Side-chain changes in a minibinder against an Actinoplanes cellulase

The target was a cellulase from Actinoplanes, possibly just one domain of it.

Target sequence: MASPSASSSPTPSKTKAAKPPAPVRTSASPTPPAPAAAFTARYRTTASWDTGFIGYVQVTNAGDAPGAWSVTVTYPSSAGVTIIGTWNAQRSGTTFTGDTLAPGASASFGFSANKQVRGKVKPSGCTVAGASCRIG

Starting binder sequence: QSEEEMQMFKQMYESILKEVEKKGSLNVEFSEEGSDIEDFLAVLAALGYKKDGNTIRFRFNDKAFFMEFDGDKMFFELQ

Co-folded model of the target and the binder:
């Protein structure tokens, strides 16, 4: 192991750097990202009638690791939406969860709802793992 | 087209038919996007029910139903 610090002597003059050194990067090379799940989702209202509708969501793991998914759909409060039945997902409120999806795999889930407005009802929001779903 | 997905579609459509049973009739608008009408008709065809022009008569849970369709709009009636 060579020591780079020569205890040398010796020129008694104080050598002063003529200008500040360029910033030195002190960080190591970036660590590659770990494999992760990454979800996309698409929502549509597949059927609608005067007092209710059917919602449908397709979820895709576009990432490179398996993961479970969670979708939250919100509706305008003025529509008075109540979720009645749920198929192929677990539900808490308007949050729907499902089992692990392999990378590249898709799952679909559906639900029935009542509404208190006669016209079509569109979500005011849809997220999958915090990212926006495509609506329509 | 997994068996789970087909079962889910069947349950979704059963939800509509239960509403028809409750009300006697129902006007339903299906989404034009994604061919939801064709999916419903395919489920009925797989059960052996064929359209006659723009109408279908079929049975579900021992009850007879009439359906008439016009584009993406459907009228269902308990018979």
């Amino acid at each position: 192991m060579a020591s780079p610090s020569a205890s040398s002597s010796p020129t008694p003059s104080k050598t002063k750097a003529a200008k500040p050194p360029a910033p030195v990067r002190t960080s190591a090379s970036p660590t590659p990202p770990a494999p992760a799940a990454a979800f996309t989702a698409r929502y549509r209202t597949t059927a609608s009638w005067d007092t209710g509708f059917i919602g449908y969501v397709q979820v895709t793991n576009a990432g490179d690791a398996p993961g479970a998914w969670s979708v939250t759909v919100t509706y305008p409060s003025s529509a008075g939406v109540t979720i009645i039945g749920t198929w192929n997902a677990q539900r808490s409120g308007t949050t729907f969860t499902g089992d692990t999806l392999a990378p590249g795999a898709s799952a679909s889930f559906g639900f029935s709802a009542n509404k208190q407005v006669r016209g079509k009802v569109k979500p005011s929001g849809c997220t999958v793992a915090g990212a926006s779903c495509r609506i329509g | 087209q997994s068996e789970e997905e087909m079962q889910m579609f069947k349950q979704m459509y059963e939800s509509i038919l239960k509403e028809v049973e409750k009300k006697g009739s129902l006007n339903v608008e299906f989404s034009e996007e994604g061919s939801d009408i064709e999916d419903f008709l395919a489920v009925l065809a797989a059960l052996g029910y064929k359209k006659d022009g723009n109408t279908i008569r079929f049975r579900f849970n021992d009850k007879a139903f009439f359906m008439e369709f016009d584009g993406d709009k459907m009228f269902f009636e308990l018979q």

Every structure here was computed rather than measured, as was every verdict on whether a mutation helped, hurt or maintained binding.

The first mutant carried V28I, in the binder's first strand, where valine packed against target W49. Binding was predicted to stay about the same. Isoleucine kept that contact, and its extra carbon apparently added little. The starting design remained the running best.

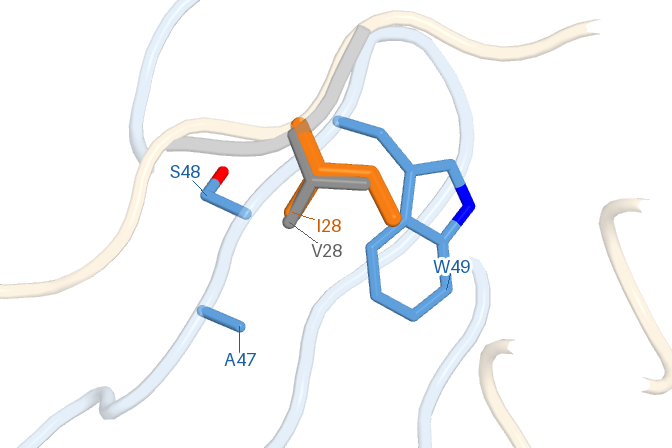
V28I beside target A47, S48 and W49, with the old side chain gray, the new one orange and target residues blue. Dashes in these pictures mark polar contacts in a single prediction; the text goes by what most predictions agree on, which may be fewer bonds.

Next door, N27D replaced an asparagine that only grazed target S48 and W49. Predicted binding was essentially unchanged. Aspartate made the same faint contacts, so the charge probably lay too far from the target to matter.

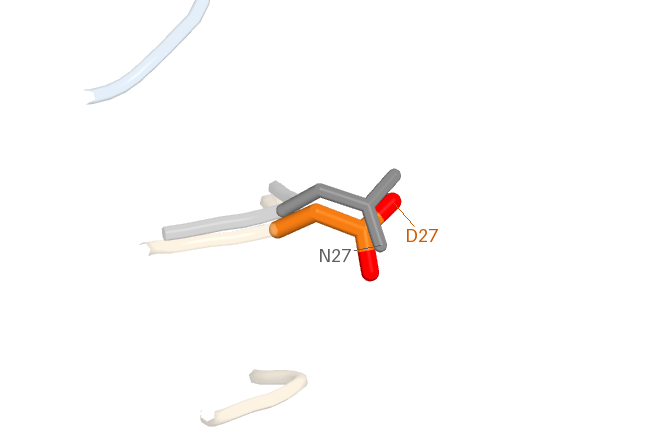
N27D, with no target residue near enough to draw.

S15D altered a serine in the binder's first helix that rested on target W87. This too was predicted to preserve binding. Aspartate kept W87 and hydrogen-bonded to target S112, but binder F9 and M12 lost touch with target Y56, and binder E5 with target S108. Gains and losses may have cancelled.

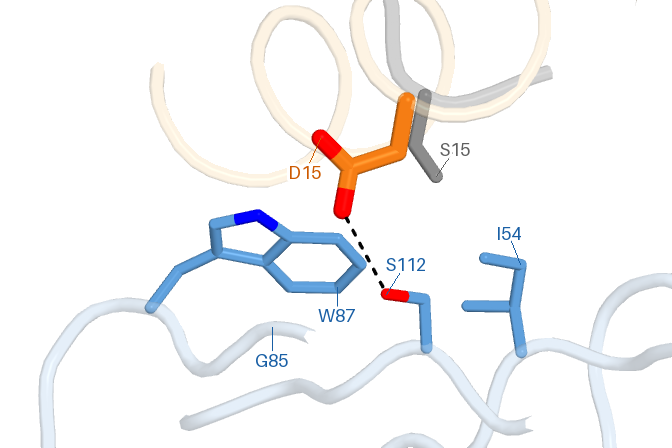
S15D with target I54, G85, W87 and S112.

In the same helix, M12Y changed a methionine packed against target I54, Y56 and W87. The mutation was predicted to weaken binding. Tyrosine merely brushed I54 and W87, and binder E5 lost its hydrogen bonds. A rigid ring probably could not settle where the flexible methionine had fitted.

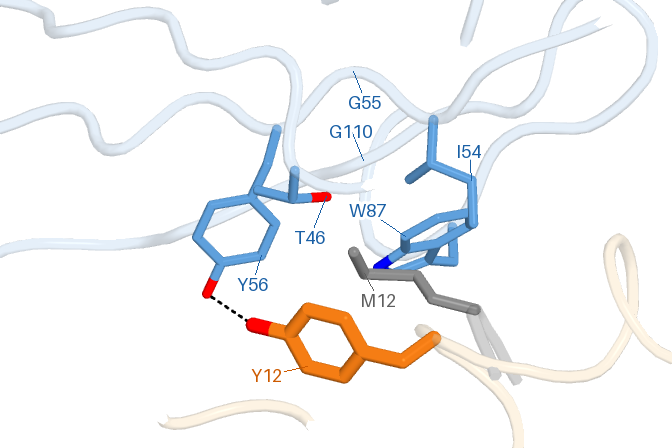
M12Y with target T46, I54, G55, Y56, W87 and G110.

The next mutant combined E19N, L26F and E33S. Helix residue E19 and strand residue L26 both packed on target W49, while loop residue E33 formed a salt bridge with target R42 and touched G136. Together they were predicted to weaken binding greatly. Phenylalanine still met W49, but asparagine hardly reached it and serine made no lasting contact. The shorter side chains may have loosened the interface, though no single mutation could be blamed.

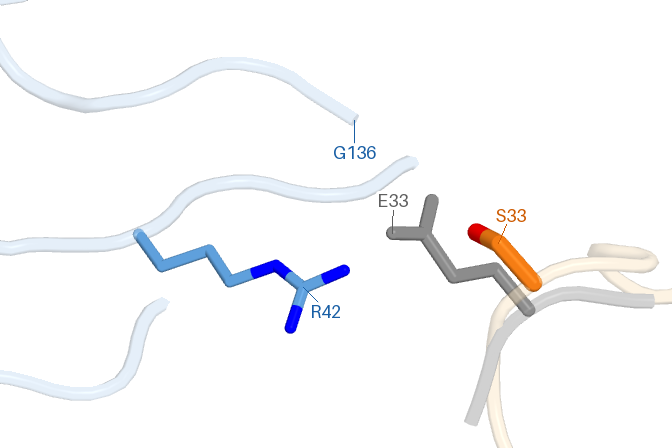
E33S with target R42 and G136.

M8S shortened a first-helix methionine that lay against target Y56, W87, N88, S108 and F109. The prediction showed little change in binding. Serine gave up that packing and hydrogen-bonded to W87, suggesting that methionine had contributed less than its broad contact implied.

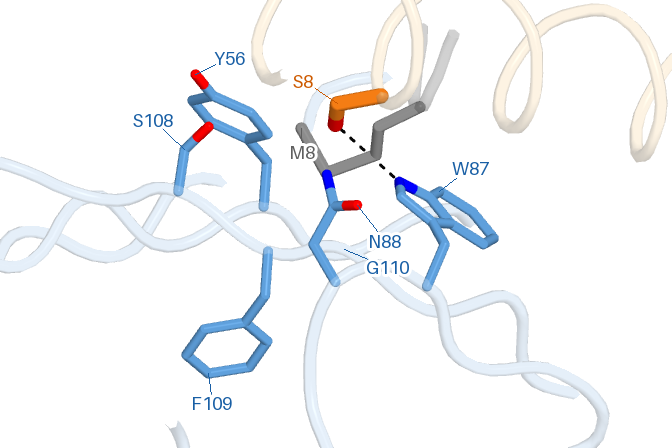
M8S with target Y56, W87, N88, S108, F109 and G110.

S15A, E19D and D36K came together. Binder S15 had touched target W87 and E19 had touched W49, while D36, in the second helix, made a salt bridge with target R44 and packed on T46. This mutant was predicted to weaken binding. Alanine skimmed target I54 and S112, aspartate hydrogen-bonded to W49 and T51, and lysine scarcely met T46. Placing a positive charge near R44 was a plausible cost, although it was not tested alone.

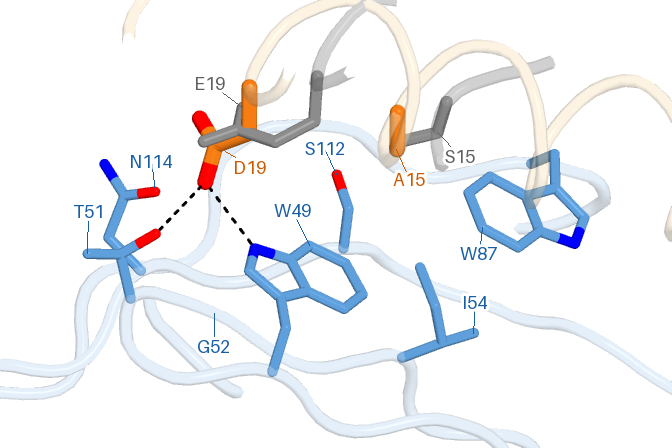
E19D and S15A with target W49, T51, I54, W87 and S112.

N27H returned to the binder asparagine at the fringe of target S48 and W49. Predicted binding held steady. Histidine was just as loosely engaged, again suggesting a side chain with little role in the interface.

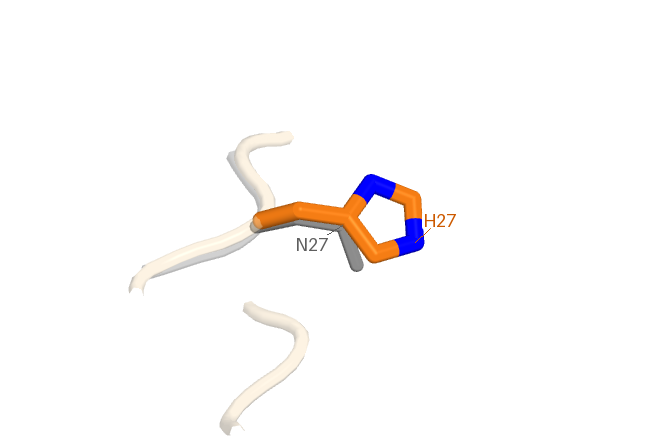
N27H, with no target residue near enough to draw.

E29Q removed the charge from a strand residue that formed a salt bridge with target K120 and a backbone hydrogen bond with target S48. Binding was predicted to be about equal. Glutamine lost K120 but kept the backbone bond, so the salt bridge appeared dispensable, as exposed ones often are.

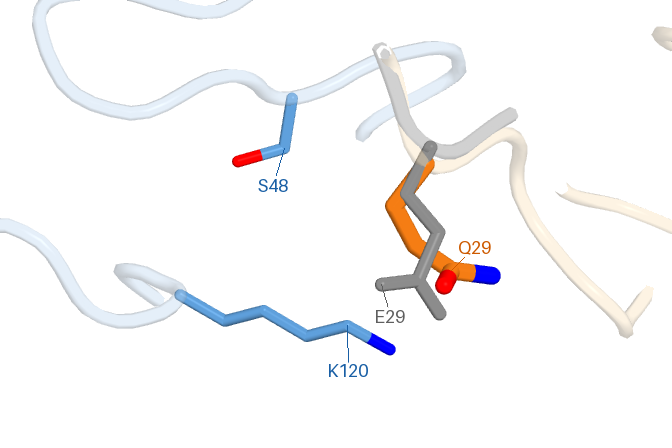
E29Q with target S48 and K120.

N27L, V28E and F30Y all fell in the binder's first strand, where N27 grazed target S48 and W49, V28 packed on W49 and F30 packed on A47. A large weakening of binding was predicted. Leucine barely met W49, glutamate shifted to A47, and tyrosine left A47 for a faint contact with target K120. Adding charge and polarity to a hydrophobic contact was a likely cause, but the individual effects were unresolved.

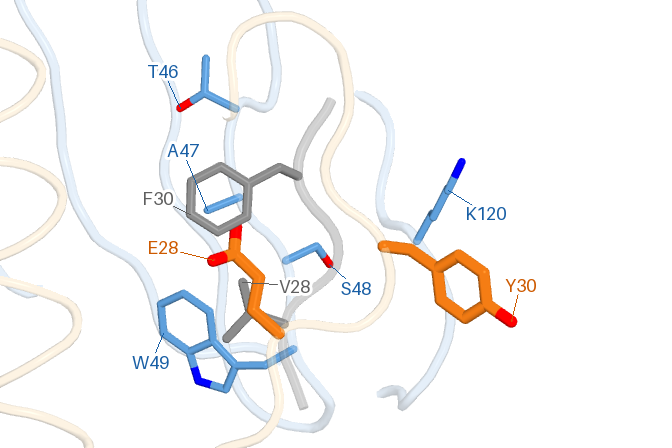
V28E and F30Y with target T46, A47, S48, W49 and K120.

M8F put an aromatic ring in place of the helix methionine that touched target Y56, W87, N88, S108 and F109. It was predicted to strengthen binding. Phenylalanine kept Y56 and W87 and reached target T46, I54 and G110. Binder E5 lost its hydrogen bonds, while E4 gained one to the backbone of target S108. The flat ring probably filled the space near the target's aromatic residues better than methionine or serine had. This mutant became the running best.

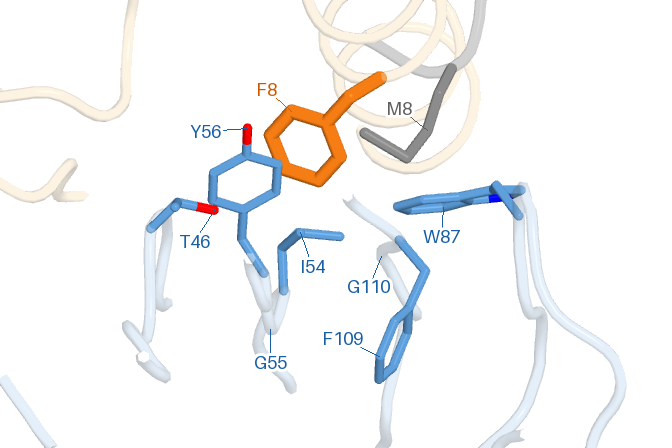
M8F with target T46, I54, Y56, W87 and G110.

On that background, M12H replaced a methionine that now packed only on target I54. The mutation was predicted to weaken binding sharply. Histidine touched I54 and W87, but binder F8 lost its contacts with target T46 and I54. As with tyrosine, a rigid, partly polar ring seemed to fit poorly, and here it may also have displaced F8.

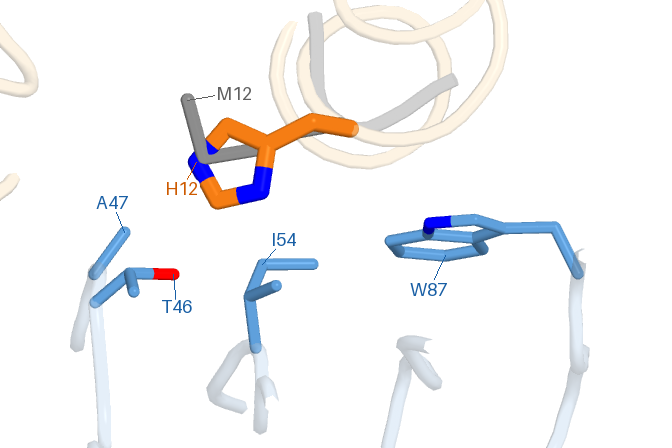
M12H with target T46, A47, I54 and W87.

Another mutant combined Q11M, K23T and E29H. In the binder's first helix, Q11 packed on and hydrogen-bonded to target W87, and K23 made a salt bridge with target D50 and a hydrogen bond with T51. Strand residue E29 paired with target S48 and K120. Weaker binding was predicted. Methionine kept the packing without the hydrogen bond, threonine lost contact, and histidine retained only the backbone bond to S48. The polar losses may have added up, with no new packing at these positions to offset them.

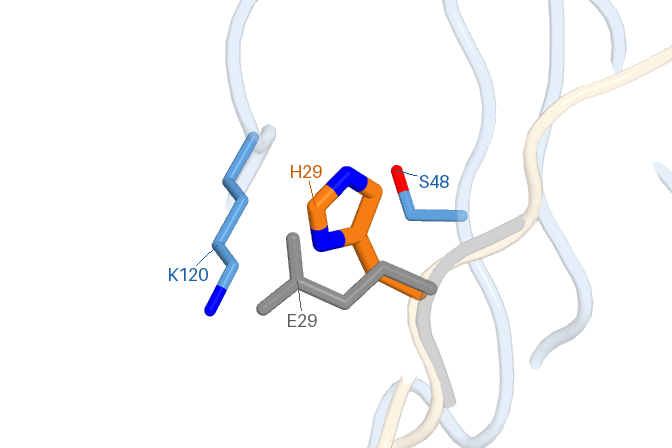
E29H with target S48 and K120.

E19F, F30D and E33I changed binder residues that respectively packed on target W49, packed on A47 and formed a salt bridge with R44. The combination was predicted to weaken binding severely. No reliable bound arrangement emerged, so new contacts could not be assigned. Swapping hydrophobic F30 for a charge might have disturbed the interface or the binder's fold, but either of the other mutations could have contributed.

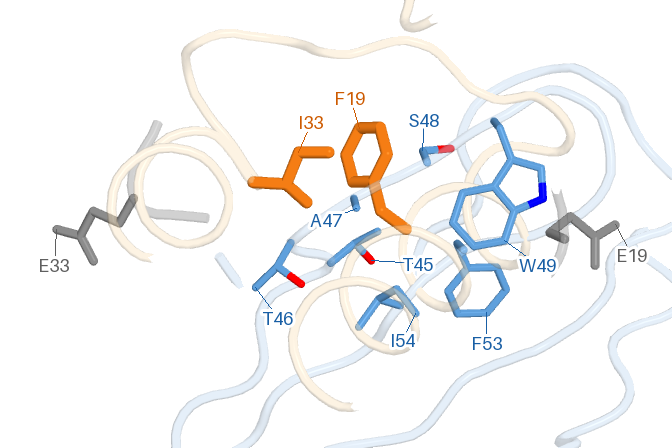
E19F and E33I, laid onto the pose of the running best, with target T45, T46, A47, S48, W49, F53 and I54.

E5Y, M12I and E29F followed. Binder E5 only skimmed target Y56, M12 packed on I54, and E29 engaged S48 and K120. The set was predicted to weaken binding. Tyrosine packed on Y56 and hydrogen-bonded to target R44, isoleucine touched T46 and I54, and phenylalanine kept only the backbone bond to S48. Elsewhere, binder I16 lost target W49. These mixed changes did not clearly explain the result.

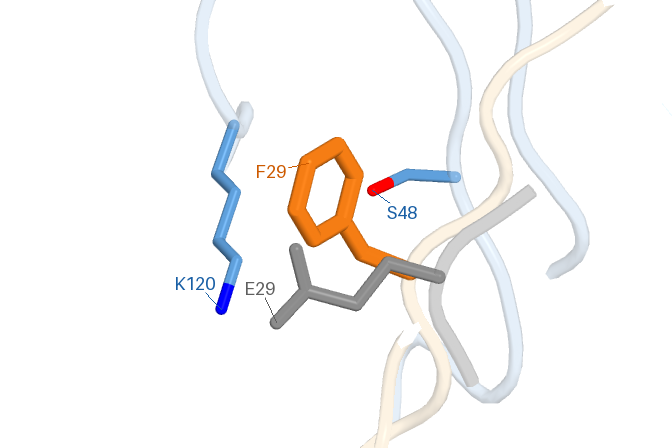
E29F with target S48 and K120.

F8T replaced the binder ring that sat among target T46, I54, Y56, W87 and G110. Binding was predicted to weaken. Threonine touched Y56, W87 and F109 and hydrogen-bonded to N88, but no longer reached T46, I54 or G110. A small polar residue apparently could not recover what the ring had added.

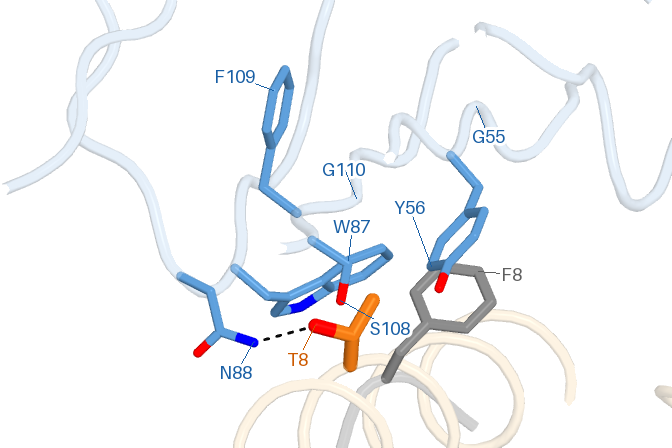
F8T with target Y56, W87, N88, F109 and G110.

S15Y enlarged a helix serine that now only brushed target I54, W87 and S112. Predicted binding hardly moved. Tyrosine packed against all of them and against W49, so the contacts did not explain the lack of gain. As with aspartate, the position seemed tolerant but unrewarding.

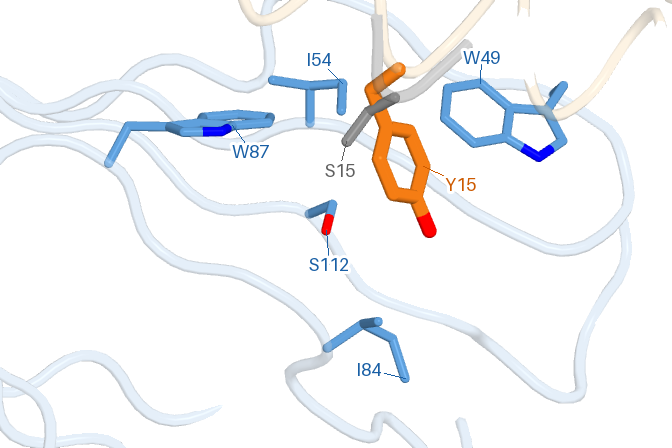
S15Y with target W49, I54, I84, W87 and S112.

Q11F, K23S and M74A were made together. Binder Q11 packed on and hydrogen-bonded to target W87, K23 engaged target D50 and T51, and M74, in the binder's fourth strand, had no steady target contact. The mutant was predicted to strengthen binding. Phenylalanine spread across target G85, T86, W87, G110, F111 and S112, and binder E4 and Q7 also came to rest on W87. Neither the serine nor the alanine made a lasting contact. Glycines leave room for a ring to lie close to the backbone, making F11 the likeliest contributor, though it was not isolated. This became the running best, with all three mutations kept.

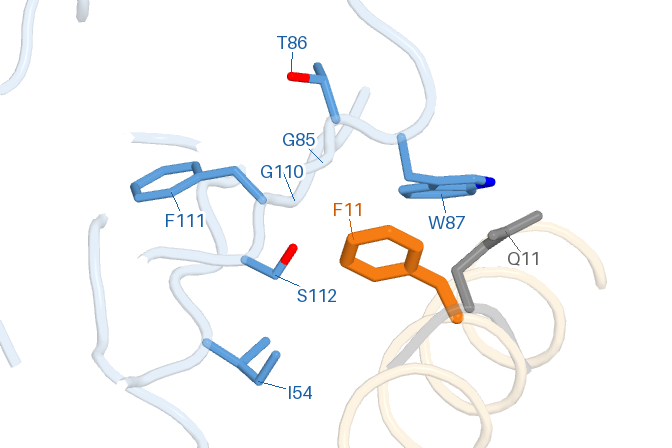
Q11F with target G85, T86, W87, G110, F111 and S112.

Q7N shortened a first-helix glutamine that lay on target W87. It was predicted to leave binding much as it was. Asparagine kept the contact, suggesting that either amide sufficed, and the running best retained Q7.

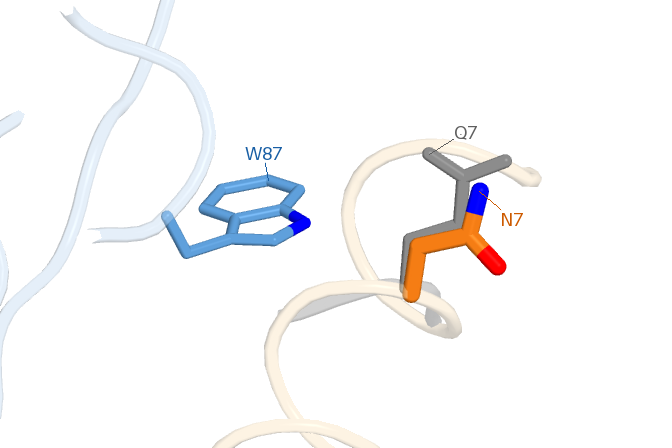
Q7N with target W87.

The best design overall carried M8F, Q11F, K23S and M74A, and was predicted to bind far more strongly than the starting design.

Final binder sequence: QSEEEMQFFKFMYESILKEVEKSGSLNVEFSEEGSDIEDFLAVLAALGYKKDGNTIRFRFNDKAFFMEFDGDKAFFELQ

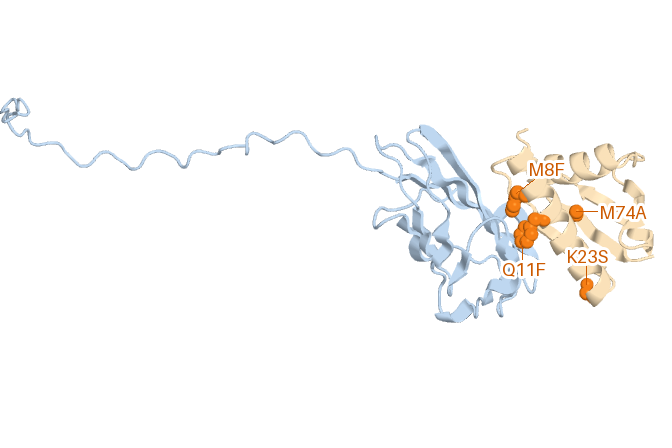
The final complex, with the target pale blue, the binder pale orange and side chains that differ from the start as orange spheres.

For this target, the predictions favored a helix laying hydrophobic side chains across the surface around target I54, Y56, W87 and G110. Phenylalanine at binder position 8 had the clearest support, and phenylalanine at 11 was favored as part of a combination. Position 12 did best with flexible methionine. Beside the helix, binder E29 and S31 made backbone hydrogen bonds with target S48 and T46. Binder I16, E19, L26 and V28 packed around target W49, F30 covered A47, and the acidic E33 and D36 lay near R44, with D36 forming the salt bridge.

The predictions argued against tyrosine or histidine at binder position 12, and against trading F8 for a small polar residue. Less certainly, since these changes came only in combinations, they argued against polar or charged replacements at 28 and 30, and against giving up E19, E33 or D36. Positions 7, 15 and 27 accepted the single substitutions tried without predicted gain, and the salt bridges from binder K23 and E29 appeared expendable.